Designing a minibinder against ribonuclease VapC

The surface that this binder covers on bacterial ribonuclease VapC is mostly helical: a patch of aromatic and aliphatic side chains bordered by serines and charged residues. The binder, a minibinder of 85 residues, lays its first and fourth helices against it.

Target sequence: MILLDSSAWIEYFTKGPLSKEITHTIKSEEDILVPTIVIFEVYRKIKQLVSAEEGLIATAFLSSFDSIELTREIALSAADLSSEHHLGMADSFILATAQHHNALLITLDHDFIKIPGVKVLKRK

Starting design: QDLLDIFLPILRTFEKRYKAAGEEVEQAIDDGATLEELEEIIRKSGPPPDFAQAIIILFKRLLEAADGGDGKALKKLKKAAKKKQ

Each round edits the running best, which at first is the starting design. The structures, and every verdict on whether an edit strengthens, weakens or preserves binding, come from computation rather than measurement.

1. What happens when the binder takes Ile10Val in helix 1 and Arg61Glu in helix 4? Result: The pair is predicted to be severely damaging and is dropped. Binder Arg61 forms salt bridges with target Glu53 and Glu54, whereas glutamate puts a negative charge beside Glu54. The shorter valine keeps target Ala60 and Phe61 but loses target Ile57. Charge repulsion is a plausible cause, although this round cannot separate the edits.

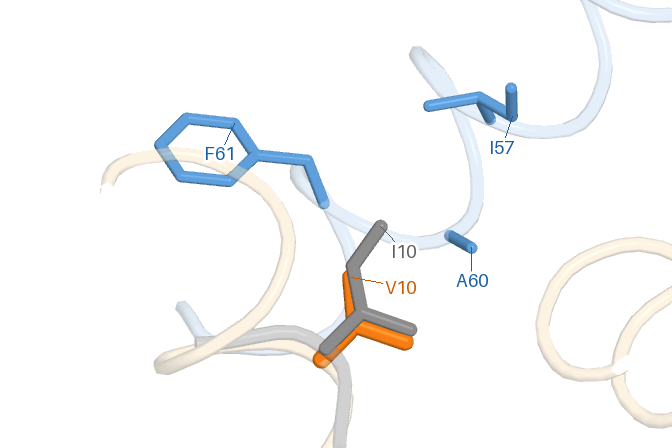
Ile10Val is shown with the old side chain in gray, the new one in orange, and target Ile57, Ala60 and Phe61 in blue. Throughout, dashed lines are the polar contacts of just the one model drawn; the text goes by what most predictions agree on, which may be fewer bonds.

2. How does helix 4 respond to Ala54Ile, Ile57Val and Arg61Met? Result: The variant ranks far worse, so the starting design stays. Before the edits, binder Ala54 rests on target Leu56, and binder Ile57 on target Glu53 and Ile57. The variant cannot be placed reliably on the target, leaving its contacts unknown. Added bulk at position 54 and the missing charge at position 61 may both contribute.

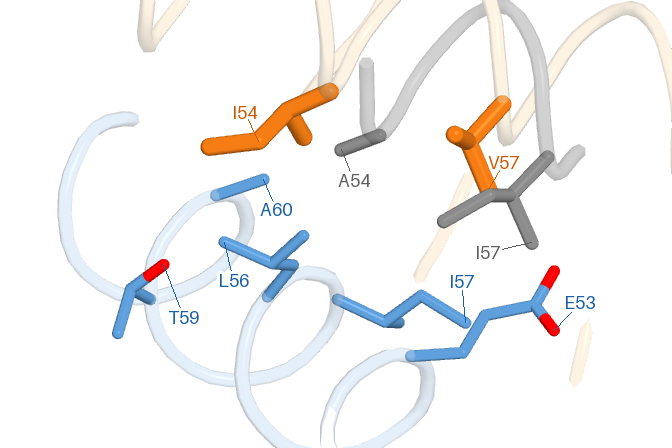
Ala54Ile and Ile57Val appear with target Glu53, Leu56, Ile57, Thr59 and Ala60.

3. What if Ile6Tyr and Ile10Trp bring aromatic rings to helix 1? Result: These edits are expected to reduce affinity sharply, and neither is kept. Binder Ile6 lies against target Tyr12, Phe13 and Phe61, and binder Ile10 against target Ile57, Ala60 and Phe61. No dependable bound arrangement emerges with the rings in place, perhaps because they are too large for the space between the helices.

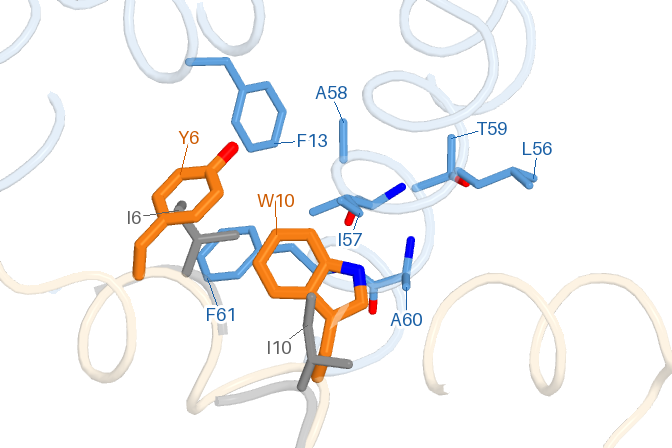
The Ile6Tyr and Ile10Trp variant is laid onto the earlier design's pose, near target Phe13, Ile57, Ala60 and Phe61.

4. Where do Phe7Tyr in helix 1 and Ile57Leu in helix 4 leave the design? Result: The pair is predicted to be tolerated, ranking about level with the running best without replacing it. Tyrosine only grazes target Ile57, where phenylalanine sat more fully. Leucine keeps target Glu53 but gives up target Ile57. Binder Arg61 now leans on that isoleucine, which may offset the losses.

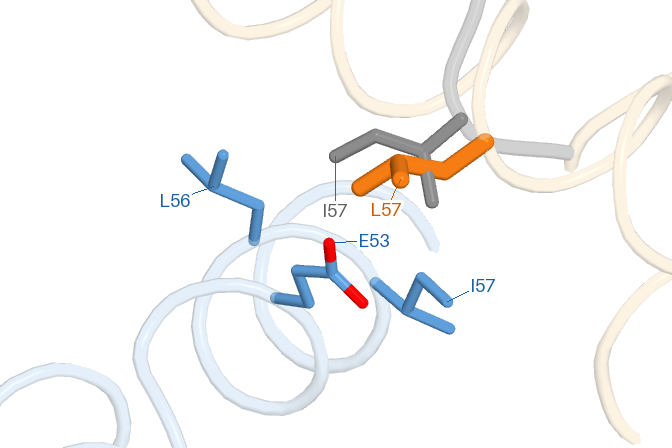
Ile57Leu is drawn beside target Glu53, Leu56 and Ile57.

5. What follows from Asp2Glu and Ile6Phe in helix 1, with Arg61Tyr in helix 4? Result: The variant is predicted to bind much more weakly and is discarded. The salt bridge from binder Asp2 to target Lys15 fades to a glancing contact, and tyrosine cannot replace the arginine's bridges to the target glutamates. Binder Phe6 trades target Tyr12 for target Ile57. Losing charge pairs on both helices probably hurts, though the phenylalanine may share the blame.

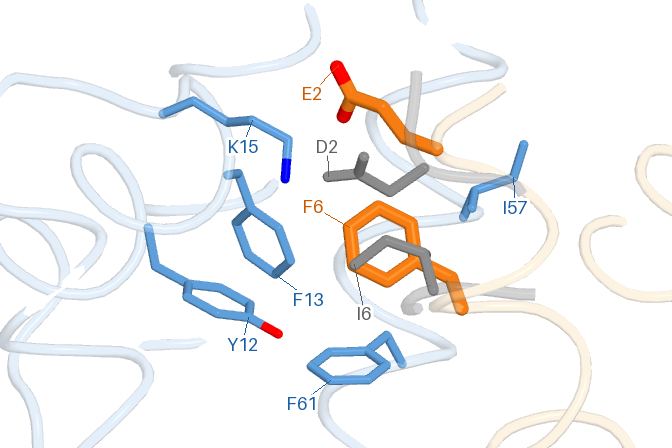
Ile6Phe and Asp2Glu appear with target Tyr12, Phe13, Lys15, Ile57 and Phe61.

6. What comes of Gln1Asn at the chain's start, with Asp2Met and Pro9Lys in helix 1? Result: This design ranks better and becomes the running best. Methionine exchanges the salt bridge to target Lys15 for packing against Lys15 and Tyr12. Proline meets only target Phe61, while the longer lysine also reaches Ser64 and Phe65. Binder Thr13 gains a hydrogen bond to target Ser64, although binder Ile10 loses target Ile57, and position 1 makes no lasting contact. Broader packing and a more regular helix without proline could explain the gain, but no edit is isolated.

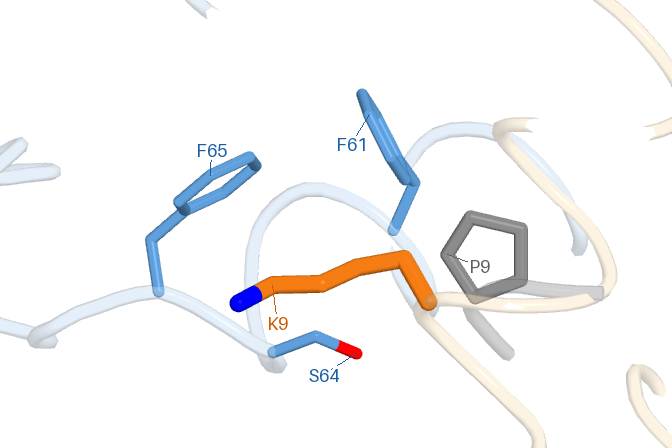
Pro9Lys is shown against target Phe61, Ser64 and Phe65.

7. How does Ile10Val fare when paired with Lys78Val in helix 5? Result: The combination is predicted to be advantageous, and both edits are carried forward. Binder Val10 covers target Ala60 and Phe61, as isoleucine does in this background, and position 78 has no stable partner on the target. Binder Ile6 loses target Tyr12, so the contacts do not explain the gain. Valine's acceptance here points toward Arg61Glu as the trouble in round 1, though the backgrounds differ.

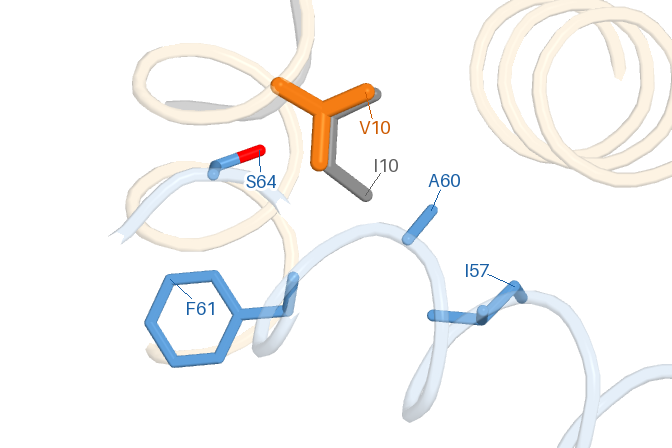
Ile10Val is drawn with target Ile57, Ala60, Phe61 and Ser64.

8. What is the effect of Met2Leu in helix 1, plus Asp50Val and Ile57Asn in helix 4? Result: A large loss of affinity is expected, and the running best stands. Binder Met2 here spans target Tyr12, Phe13 and Lys15, but leucine misses Phe13. Position 50 stays marginal. Asparagine still meets target Glu53 and Ile57, while binder Arg61 loses its bridge to Glu53. A polar amide may sit poorly against the target's isoleucine and unsettle the nearby arginine.

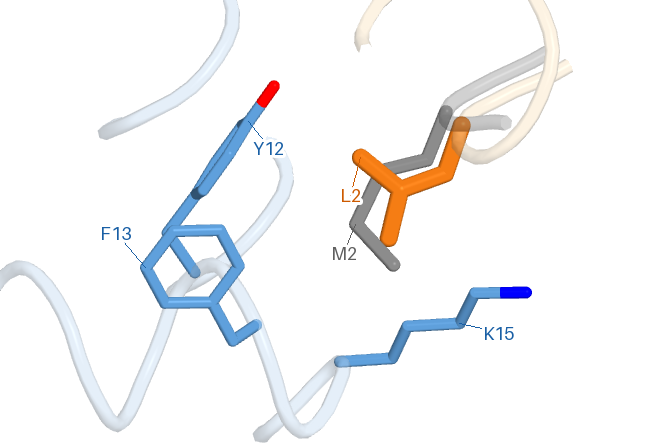
Met2Leu appears beside target Tyr12, Phe13 and Lys15.

9. What do Ala21Ser in helix 2, Leu58Met in helix 4 and Lys75Ala in helix 5 do together? Result: They are expected to enhance affinity, and all join the running best. Of these positions only 58 steadily touches the target, resting on its Ile57 before and after. Flexible methionine may fit there more comfortably, or the other edits may help the binder's fold. The unchanged contacts cannot decide between these ideas.

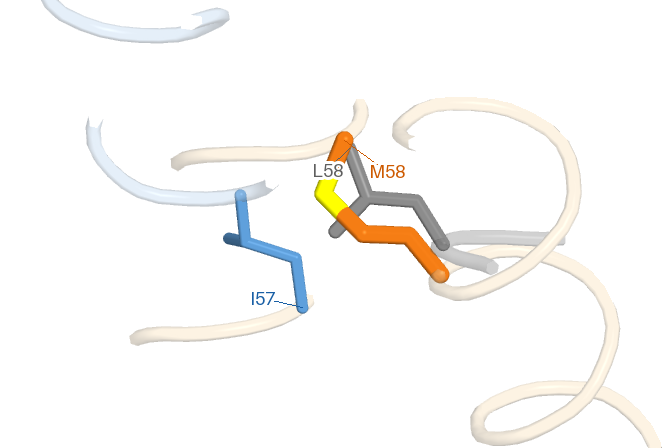
Leu58Met is shown next to target Ile57.

10. How do Thr13Ser in helix 1 and Asp50Leu in helix 4 compare with the running best? Result: The variant ranks worse and is set aside. Serine remains against target Ser64 but lacks threonine's hydrogen bond, possibly because threonine's branched side chain helps aim the hydroxyl. Leucine settles onto target Leu56, which aspartate only brushes, yet this added packing brings no net benefit to the pair.

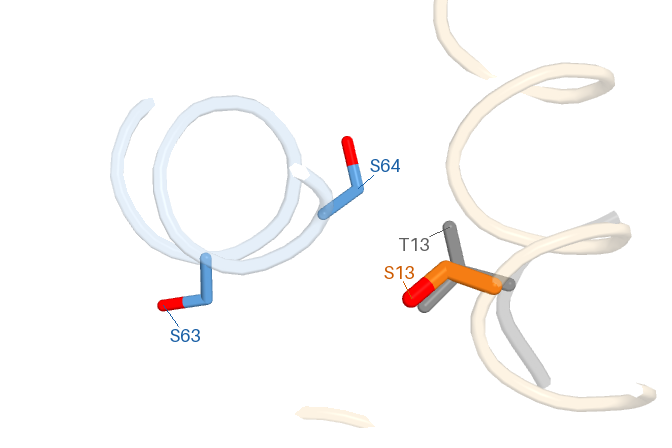
Thr13Ser is drawn with target Ser63 and Ser64.

11. What about Asp5Ser and Ile6Leu in helix 1, with Phe51Leu in helix 4? Result: Much weaker binding is predicted, so none is retained. Serine loses the salt bridge that binder Asp5 makes with target Lys27. Binder Leu6 keeps target Phe61 but not Phe13, and binder Leu51 hardly reaches target Ala60, where phenylalanine rested. The hydrogen bond from binder Thr13 also disappears. The penalty probably reflects several of these losses together.

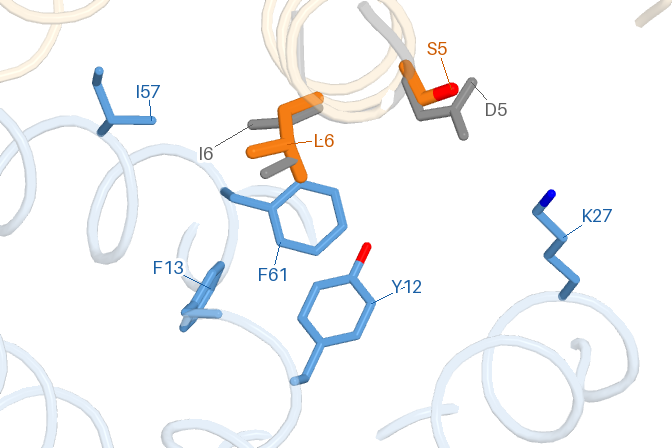
Ile6Leu and Asp5Ser appear with target Tyr12, Phe13, Lys27, Ile57 and Phe61.

12. How does the binder take Asp5Arg and Ile6Tyr in helix 1, with Ile57His in helix 4? Result: The set is predicted to be highly damaging and is dropped. The modelled complex is too uncertain to show new contacts. Arginine would put a positive charge where aspartate pairs with target Lys27, and rings with polar groups replace isoleucines that meet the target's hydrophobic patch. Any of these could disrupt docking.

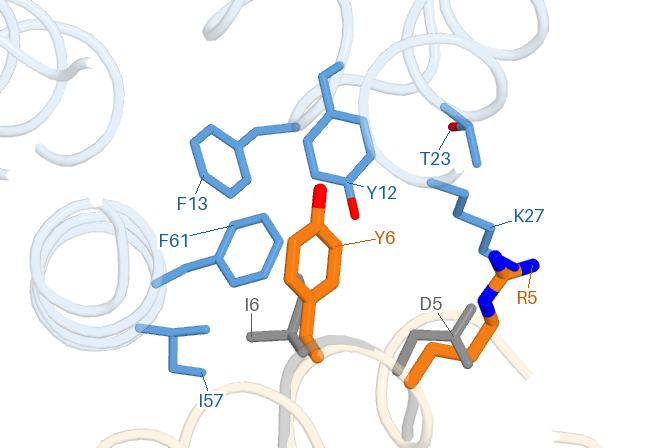
Ile6Tyr and Asp5Arg are laid onto the earlier design's pose, near target Tyr12, Phe13, Lys27 and Phe61.

13. What happens with Ile6Phe in helix 1 and Asp50Glu and Gln53Met in helix 4? Result: The design ranks far worse, leaving the running best unchanged. Binder Phe6 adds target Tyr12 to its contacts with Phe13 and Phe61, but binder Val10 loses Phe61. Binder Glu50 has no lasting contact, and Met53 lies on target Leu56 as glutamine does. The ring may disturb the packing around it, a reminder that touching more residues need not mean fitting better.

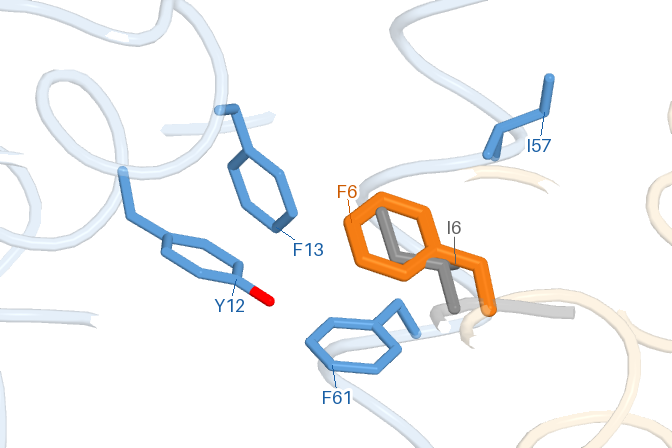
Ile6Phe is shown among target Tyr12, Phe13, Ile57 and Phe61.

14. What do the neighbouring edits Lys9Pro and Val10Thr do in helix 1? Result: They are expected to reduce affinity greatly and are not adopted. Proline keeps target Phe61 and makes a backbone hydrogen bond to Ser64, but loses lysine's packing on Ser64 and Phe65. Threonine holds target Ala60 and lets go of Phe61. Proline may strain the helix, while threonine's hydroxyl probably suits this nonpolar spot less than valine's methyl.

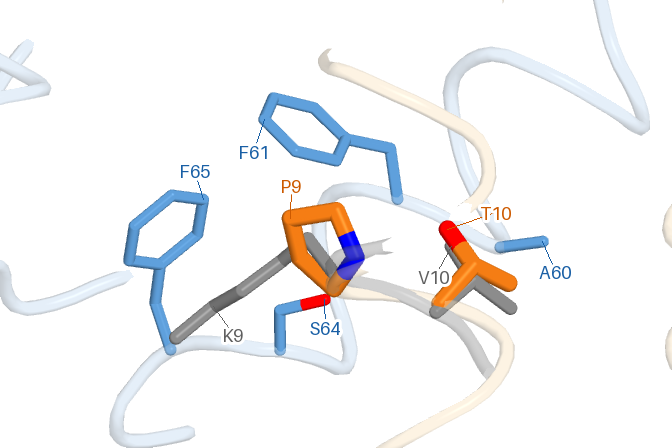
Lys9Pro and Val10Thr appear with target Ala60, Phe61, Ser64 and Phe65.

15. Where do Glu40Arg in helix 3 and Ala54Gly in helix 4 lead? Result: The pair is predicted to be tolerated, with essentially no change in rank, and the running best stays. Position 40 has no stable target contact either way. Glycine merely skims target Leu56, Ile57 and Ala60, giving up alanine's packing on Leu56. In possible compensation, binder Ile57 picks up target Leu56 and binder Phe51 reaches target Ser63.

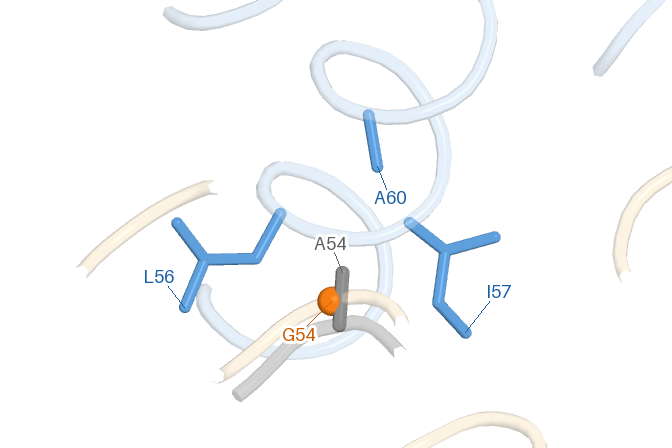
Ala54Gly is drawn beside target Leu56, Ile57 and Ala60.

16. What follows from Ile6Phe and Arg17Asn in helix 1, with Ala54Tyr in helix 4? Result: The variant is predicted to bind far more weakly and is discarded. It finds no trustworthy placement, so only the old contacts offer clues. Asparagine may be too short to keep the hydrogen bond from binder Arg17 to the backbone of target Ser63. The new rings may also crowd target Phe13, Phe61 and Leu56.

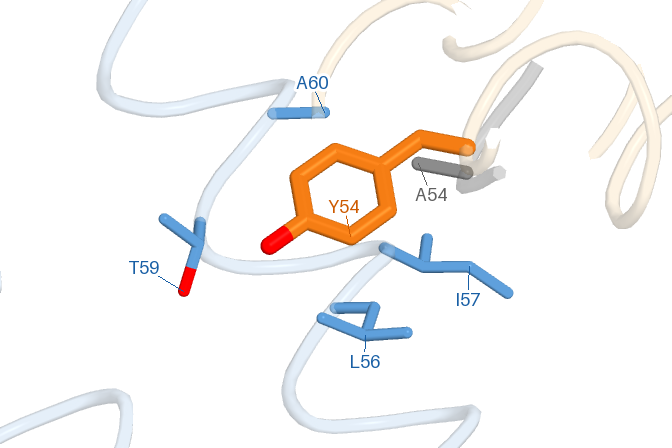
Ala54Tyr is laid onto the earlier design's pose, with target Leu56, Ile57, Thr59 and Ala60.

The overall best is the design from round 9, carrying Gln1Asn, Asp2Met, Pro9Lys, Ile10Val, Ala21Ser, Leu58Met, Lys75Ala and Lys78Val. It ranks far better than the start, and its interface is predicted with confidence.

Final design: NMLLDIFLKVLRTFEKRYKASGEEVEQAIDDGATLEELEEIIRKSGPPPDFAQAIIIMFKRLLEAADGGDGKALAKLVKAAKKKQ

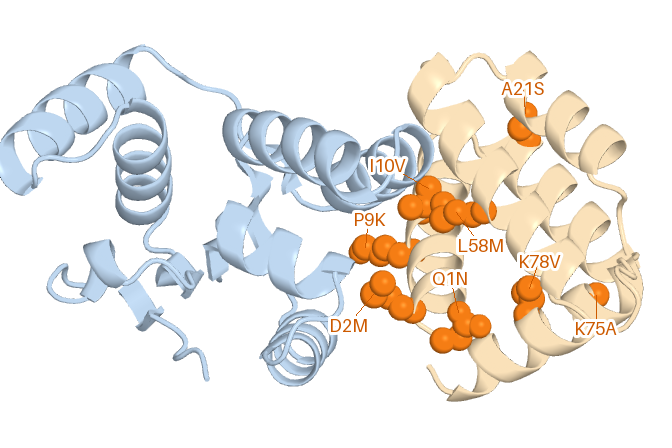
The whole final complex shows the target in pale blue and the binder in pale orange, with side chains that differ from the start as orange spheres.

What, then, does this target want from a binder? Because the edits always come in groups, each preference is an inference. The predictions favor a nonpolar centre of modestly sized side chains. On helix 1, binder Ile6 and Val10 cover target Phe13, Ala60 and Phe61, while the long, flexible Met2 and Lys9 extend the packing to target Tyr12 and Phe65. On helix 4, they favor Phe51, a small residue at 54, isoleucine or leucine at 57, and Met58, which together cover target Leu56, Ile57 and Ala60.

Around that centre, the predictions favor matched polar partners: binder Arg61 with target Glu53 and Glu54, binder Asp5 with target Lys27, binder Thr13 with target Ser64, and binder Arg17 with the backbone of target Ser63. They argue against aromatic rings at binder positions 6 and 10, bulk at 54, proline at 9, polar residues at 10 and 57, and removing or reversing the charge at 5 or 61.